Side-chain changes in a nanobody against an XRE family regulator

The target was an XRE family transcriptional regulator from Bacteroidota, possibly a single domain of it, with this sequence: MMTNTNLPSEIEQYVIDFVKQLRKDRKLSQEDIGNIIGVSRSYIQDIESLSRSATYNLDHINSLSDYFKLSPQAFLPPKAFPN

The starting nanobody, numbered sequentially along its chain like the target, was: QVQLQESGGGSVQAGGSLRLSCVASGSIAVVYIMDWYRQAPGKQRELVAGITIDLNPEYGDFVKGRFTISRDNAKNTVYLQMDSLKPEDTAVYYCAALVTTLSLEVPKYWGHGTQVTVSS

Predicted complex (target, then binder):
């Protein structure tokens, strides 16, 4: 039985993967993302680690979307994940 | 599936111009970002220019006003106007797109690339 209650949900993982891909495309470090949303590099490391359940919140998504000149909607999947 | 098709590459003398195009097609909901990258032999791929769906462009530092990115959202097409070309611009130029599809995947798609050769 998997007992890790801190794993991100499917939608959280989607957002994490989108941000990770976007930062790599722009050659931004985890520290750069932290600076954009006002958190430490280690906070971003935790978000991107499969062993942690830290995730982006809506204020983080708003800050990232503003920085990248995208709608916040771009960071979310086009349909809900089934329950 | 999403397909990206580049065109417009070729050979030109230094100081010349080329216009690259890339068309995105397939099962696409929204094309949020379209980018041009380039890769010369023995070098890492580098971002040349990118443009968001709201037409906000971004350029790599080496561009220095010589290239202009634009896009036609109705045609899902991105363009790169390359002026004042230099031999160091010789590379394979790749189109890339960050799209949402009708699937629930986070898609990153690449074209096959088009060769640009600038002779002195």

All structures and outcomes described here come from computation, and no affinity was measured.

The first trial, K108S in the binder's CDR3, appeared at first pass to help predicted binding greatly. The lysine had rested against the target's helical residues Q21 and D25, forming a salt bridge with D25. Serine gave up that charge pairing but hydrogen-bonded to both residues, and the binder's L98 gained contact with target L22. A short polar side chain probably let this helix sit closer than a long, flexible one did. The variant became the working design.

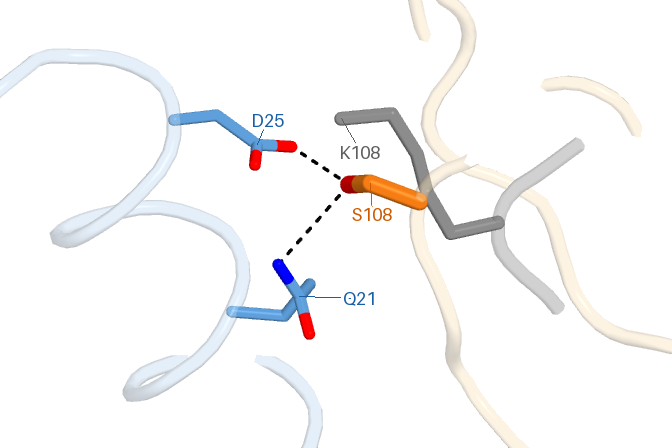
K108S beside target Q21 and D25, with the old side chain in gray, the new one in orange and target residues in blue. In every panel, a dashed line is a polar contact in that particular model; the text goes by what most predictions agree on, which may be fewer bonds.

The notable thing about D35E, in CDR1, was that it sharply weakened the predicted interaction. The aspartate had formed a salt bridge with target R26, whereas with glutamate the complex could not be modelled with confidence. Since the charge was unchanged, the extra methylene group was the likely problem, perhaps carrying the carboxylate past its partner. The binder kept D35.

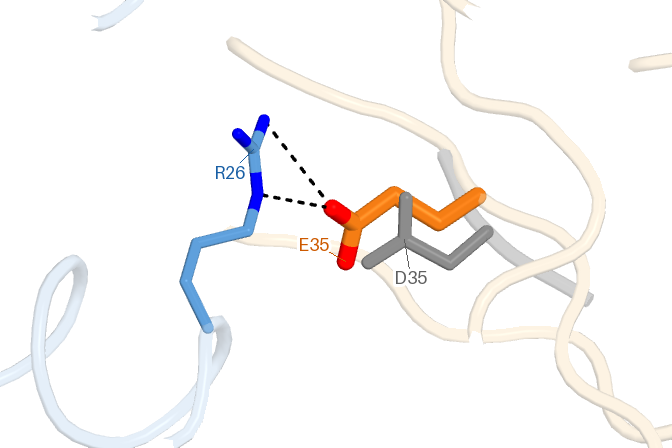
D35E with target R26.

In expected binding, L98F + V106D made the binder far inferior to the working design. These CDR3 residues had covered a largely hydrophobic patch, L98 touching target F18, Q21 and L22, and V106 touching Y14 and F18. No reliable binding arrangement emerged for the variant. A rigid ring may have crowded the patch, or a carboxylate may have been costly to bury against aromatic residues, but the trial could not separate the two. Neither change was kept.

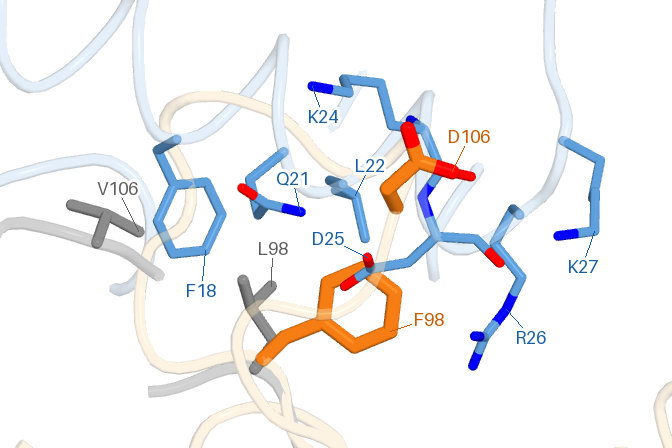
L98F + V106D laid onto the earlier design's pose, near target residues including F18, Q21, L22 and D25.

The pair T52N + L98M strengthened predicted binding. In CDR2, asparagine retained the threonine's contact with target L70 and added a hydrogen bond to the backbone of K69. In CDR3, methionine lay against the same target residues as leucine had: F18, Q21 and L22. The binder's Y32 also gained a hydrogen bond to target Y14. An amide suits the exposed backbone of a loop, and a flexible methionine can adapt to a helix surface, so either might have contributed. Both entered the working design.

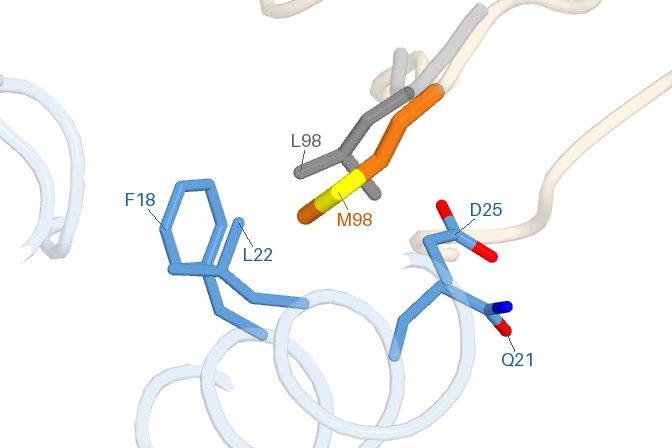
L98M with target F18, Q21, L22 and D25.

The computed effect of D35S was strongly detrimental. Serine could not reproduce the salt bridge to target R26, and the variant had no dependable docked structure. Together with the glutamate result, this suggested that the binder's position 35 needed both a negative charge and the particular reach of aspartate, which stayed in place.

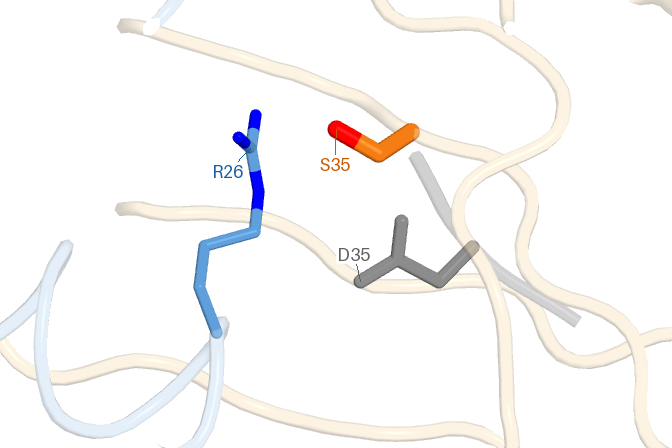
D35S with target R26.

On a first assessment, E58S + S108Y seemed to hurt predicted binding badly. E58, in CDR2, had lain along target R26 and formed a salt bridge with it, while S108 had hydrogen-bonded to target Q21 and D25. With both replaced, the binder could not be placed with any certainty. Loss of the charge, a bulky ring where a small hydroxyl had fitted, or both could have been responsible. The working design was unchanged.

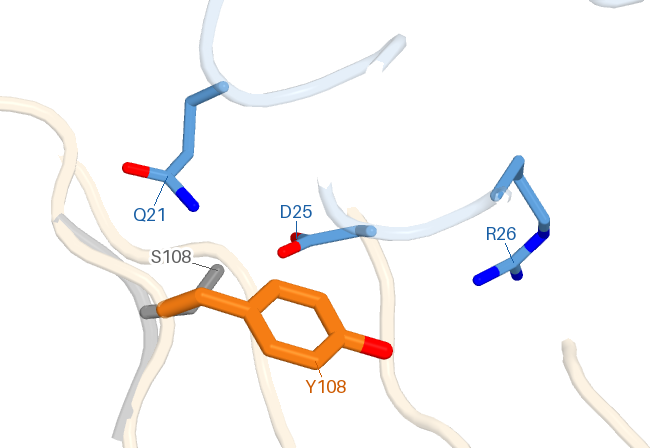
S108Y laid onto the earlier design's pose, beside target Q21, D25 and R26.

The main finding for A29N + M98L was a much weaker predicted interaction. A29, in CDR1, had only grazed target P78, and M98 had rested on F18, Q21 and L22. The variant yielded no trustworthy model of the complex. Leucine had been accommodated at position 98 in earlier designs, so the old contacts did not explain a loss this large, and neither change could be singled out. Both were discarded.

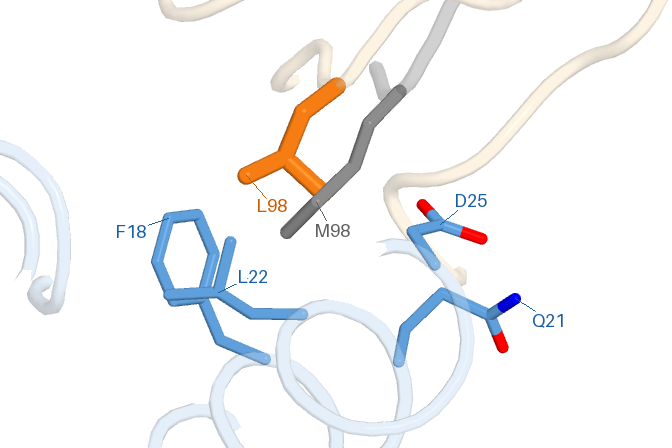
M98L with target F18, Q21, L22 and D25.

As a partner for the target, the binder carrying Y32R was predicted to fall far below the working design. This CDR1 tyrosine had pressed against target F18 and A74 while hydrogen-bonding to Y14. With arginine, no convincing bound position was found. Arginine can donate hydrogen bonds, but it presumably brought a charge to a mostly nonpolar site while removing the ring that had filled it. Y32 was retained.

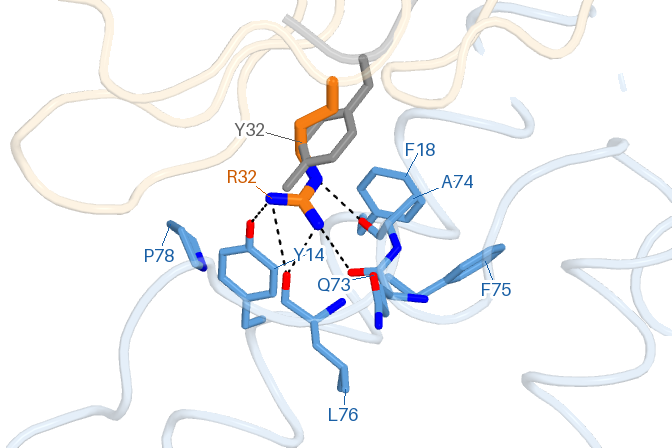
Y32R among target residues including Y14, F18, A74 and P78.

P107R, in CDR3, strengthened modelled binding to the target. Proline and arginine alike made only glancing contact with target Q21, but the neighboring binder residue V106 now packed against Q21 as well. The benefit may therefore have been indirect, with removal of the proline's backbone constraint allowing the loop to settle. No new salt bridge appeared to account for it. R107 joined the working design.

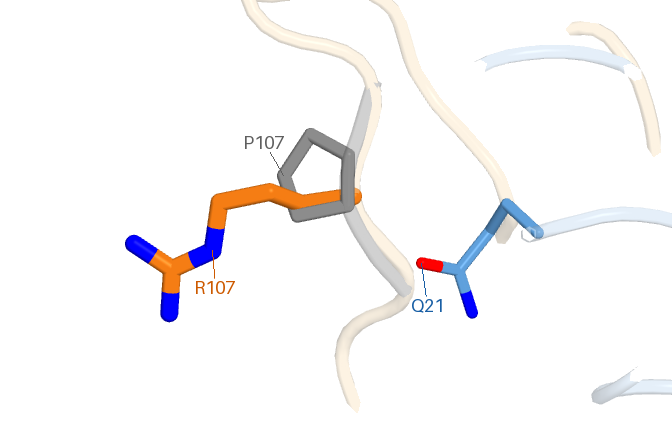
P107R with target Q21.

The predicted effect of Y32L was unfavorable. Leucine preserved the contact with target F18 but lost both the hydrogen bond to Y14 and the contact with A74. Elsewhere, binder V30 came away from target P78, and binder V106 from Q21. Leucine did less harm than arginine, consistent with a hydrophobic site, yet it apparently could not replace the reach and hydroxyl of tyrosine. The change was not kept.

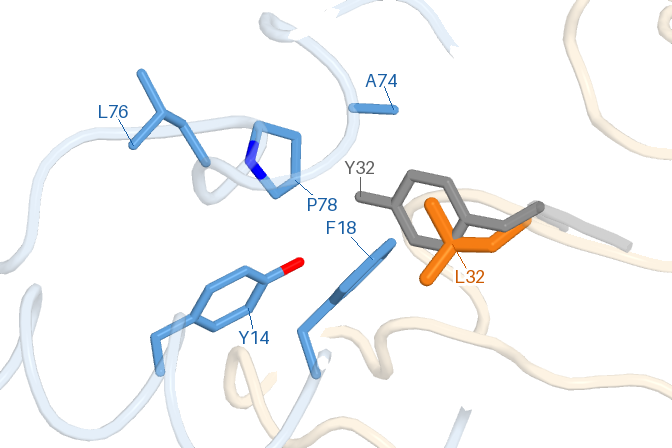
Y32L with target Y14, F18, A74, L76 and P78.

At first pass, A29S seemed neutral for predicted binding. Serine brushed target P78 just as lightly as alanine had. At this edge of CDR1, a small added hydroxyl appeared to find neither a partner nor an obstacle. The working design kept alanine.

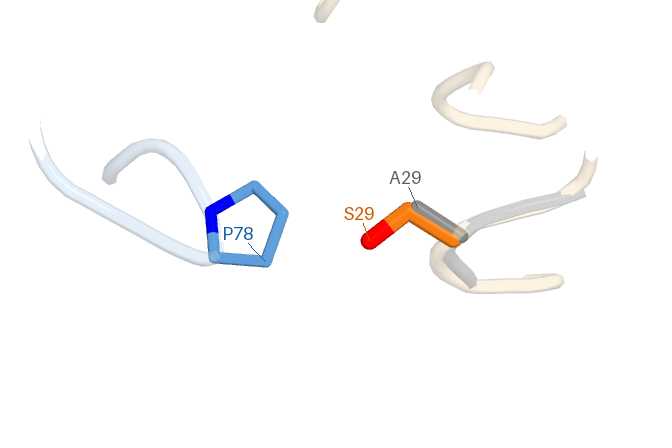
A29S with target P78.

The point about N56F, in CDR2, was that it left the predicted interaction about the same. Asparagine had both leaned on target K69 and hydrogen-bonded to its backbone, while phenylalanine kept only the packing. Either that hydrogen bond contributed little, or contact between the ring and the lysine made up for it. N56 remained.

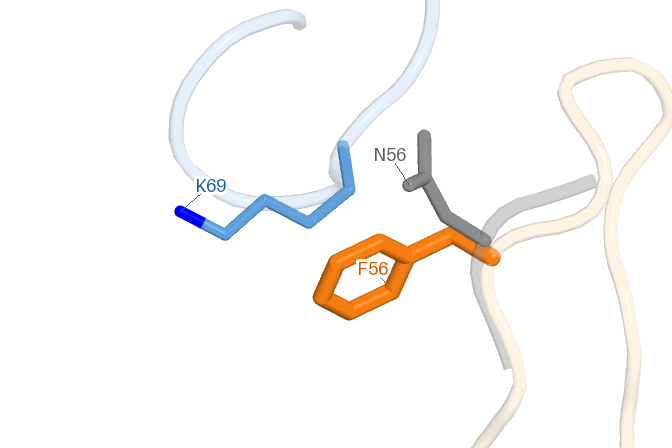
N56F with target K69.

For binding the target, A29D + N52Y was computed to be far inferior to the working design. Aspartate 29 made fuller contact with target P78 than alanine had. N52 had hydrogen-bonded to the backbone of target F68 and K69 and touched L70; tyrosine instead packed against F68 and L70 and hydrogen-bonded to R26. The binder's D54 and N56 also lost their bonds to the backbone of target S71 and K69, respectively. The large ring plausibly displaced CDR2 from this target loop, although a cost from the new charge at position 29 could not be excluded. Neither change was carried forward.

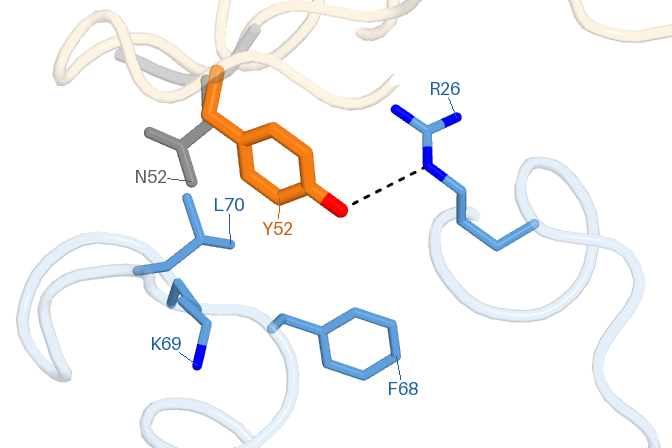
N52Y with target R26, F68, K69 and L70.

L104F, in CDR3, weakened predicted binding. Leucine had nestled against P78, K79 and F81 in the loop near the target's C terminus. Phenylalanine touched all of these and reached P77 too, so the contacts alone did not explain the decline. A broad, rigid ring may simply have fitted this surface less comfortably. The binder kept L104.

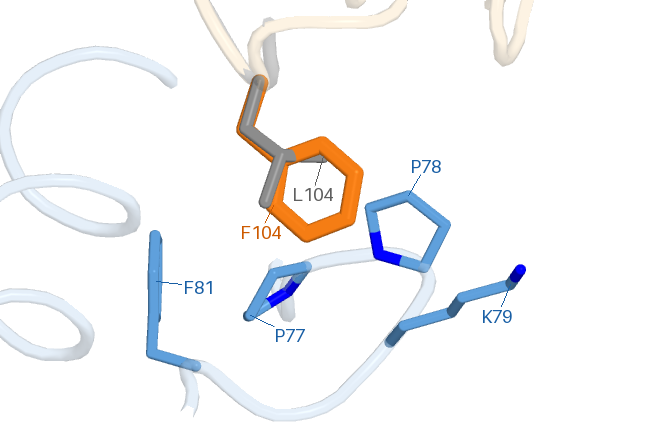
L104F with target P77, P78, K79 and F81.

The effect of L104M on computed binding was roughly neutral. Methionine met target P78, K79 and F81 as leucine had, suggesting that a nonaromatic hydrophobic side chain of similar size could do the same job. With no clear gain, it was not adopted.

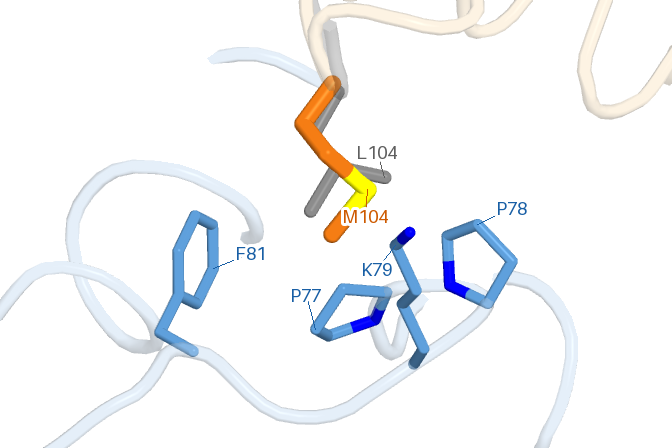
L104M with target P77, P78, K79 and F81.

A first look at L102E, also in CDR3, showed little difference in predicted binding. Leucine had made no consistent contact with the target, and glutamate only skimmed target K79. Opposite charges meeting so loosely, probably in solvent, would be expected to add little. The working design stayed as it was.

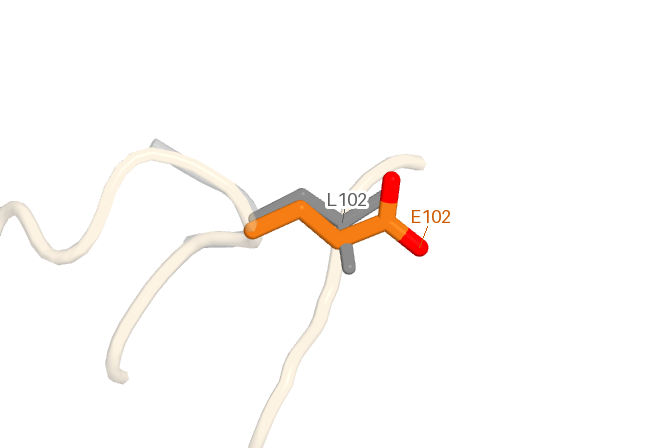
L102E, with no target residue close enough to be drawn.

What stood out about G50V, in CDR2, was that it greatly weakened the predicted interaction. Valine, like glycine, made only marginal contact with target R26, but its surroundings changed. Binder D35 lost its salt bridge to R26, and binder N52 and N56 lost their hydrogen bonds to the backbone of target F68 and K69, respectively. New packing of binder I33 on target L70, and of binder E58 on K69, did not compensate. Glycine probably left room that this polar network needed, and it was retained.

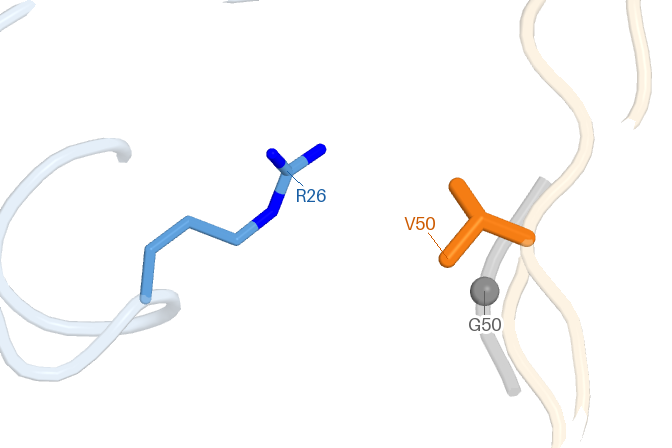
G50V with target R26.

In expected binding, L104I put the binder on par with the working design. Isoleucine kept the contacts with target P78 and F81 and exchanged K79 for Y14. As with methionine, the site seemed to accept a differently shaped aliphatic residue of similar volume. Leucine stayed.

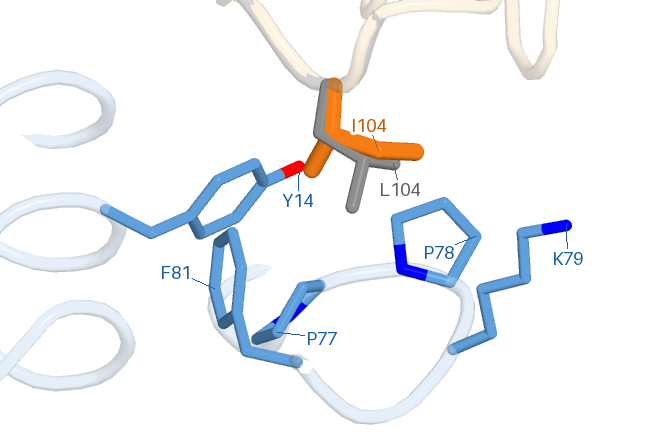
L104I with target Y14, P77, P78, K79 and F81.

V106A sharply weakened modelled binding. This CDR3 valine had packed against Y14, F18 and Q21 along the target helix, and with alanine no credible complex was obtained. Removing its methyl branches probably left the aromatic patch poorly covered. The earlier variant containing V106D had fared similarly, but this trial isolated the position. V106 was kept.

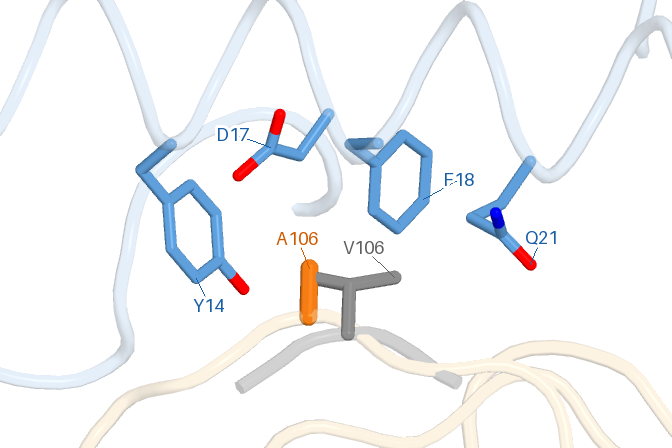
V106A with target Y14, D17, F18 and Q21.

The best design overall carried T52N + L98M + P107R + K108S. It was predicted to bind far better than the starting nanobody, with a confidently modelled interface, and its sequence was: QVQLQESGGGSVQAGGSLRLSCVASGSIAVVYIMDWYRQAPGKQRELVAGINIDLNPEYGDFVKGRFTISRDNAKNTVYLQMDSLKPEDTAVYYCAAMVTTLSLEVRSYWGHGTQVTVSS

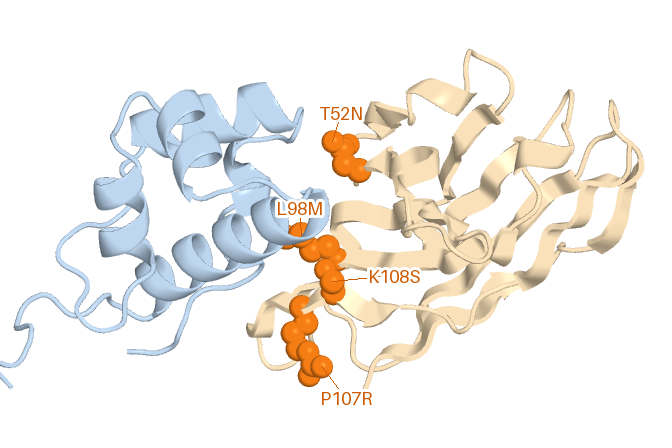
The final complex, with the target in pale blue, the binder in pale orange and side chains that differ from the start as orange spheres.

Against this target, the predictions favored close hydrophobic cover of the helix face formed by Y14, F18, Q21 and L22. The binder supplied it with tyrosine at 32, whose hydroxyl also reached target Y14, valine at 106, and methionine at 98, although methionine's own advantage was never isolated. Target Q21 and D25 were better served by serine than lysine at binder position 108, and arginine was preferred to proline at 107. Target R26 was paired with the binder's acidic D35 and E58, with aspartate specifically favored at 35 and glycine at 50 apparently leaving the necessary space. The target backbone from F68 to S71 was met by small polar residues in CDR2, namely N52, D54 and the replaceable N56. Target P78 and F81 suited a medium-sized aliphatic side chain at binder position 104.

The predictions disfavored lengthening or neutralizing the binder's D35, shrinking V106, replacing Y32 with leucine or arginine, and adding bulk at 50 or an aromatic ring at 104. Rings at 52, 98 and 108 were suspect too, though each was tried only alongside another change. Extra contacts or a nearby opposite charge did not by themselves improve predicted binding, and the favored side chains were those that fitted while leaving their neighbors' interactions intact.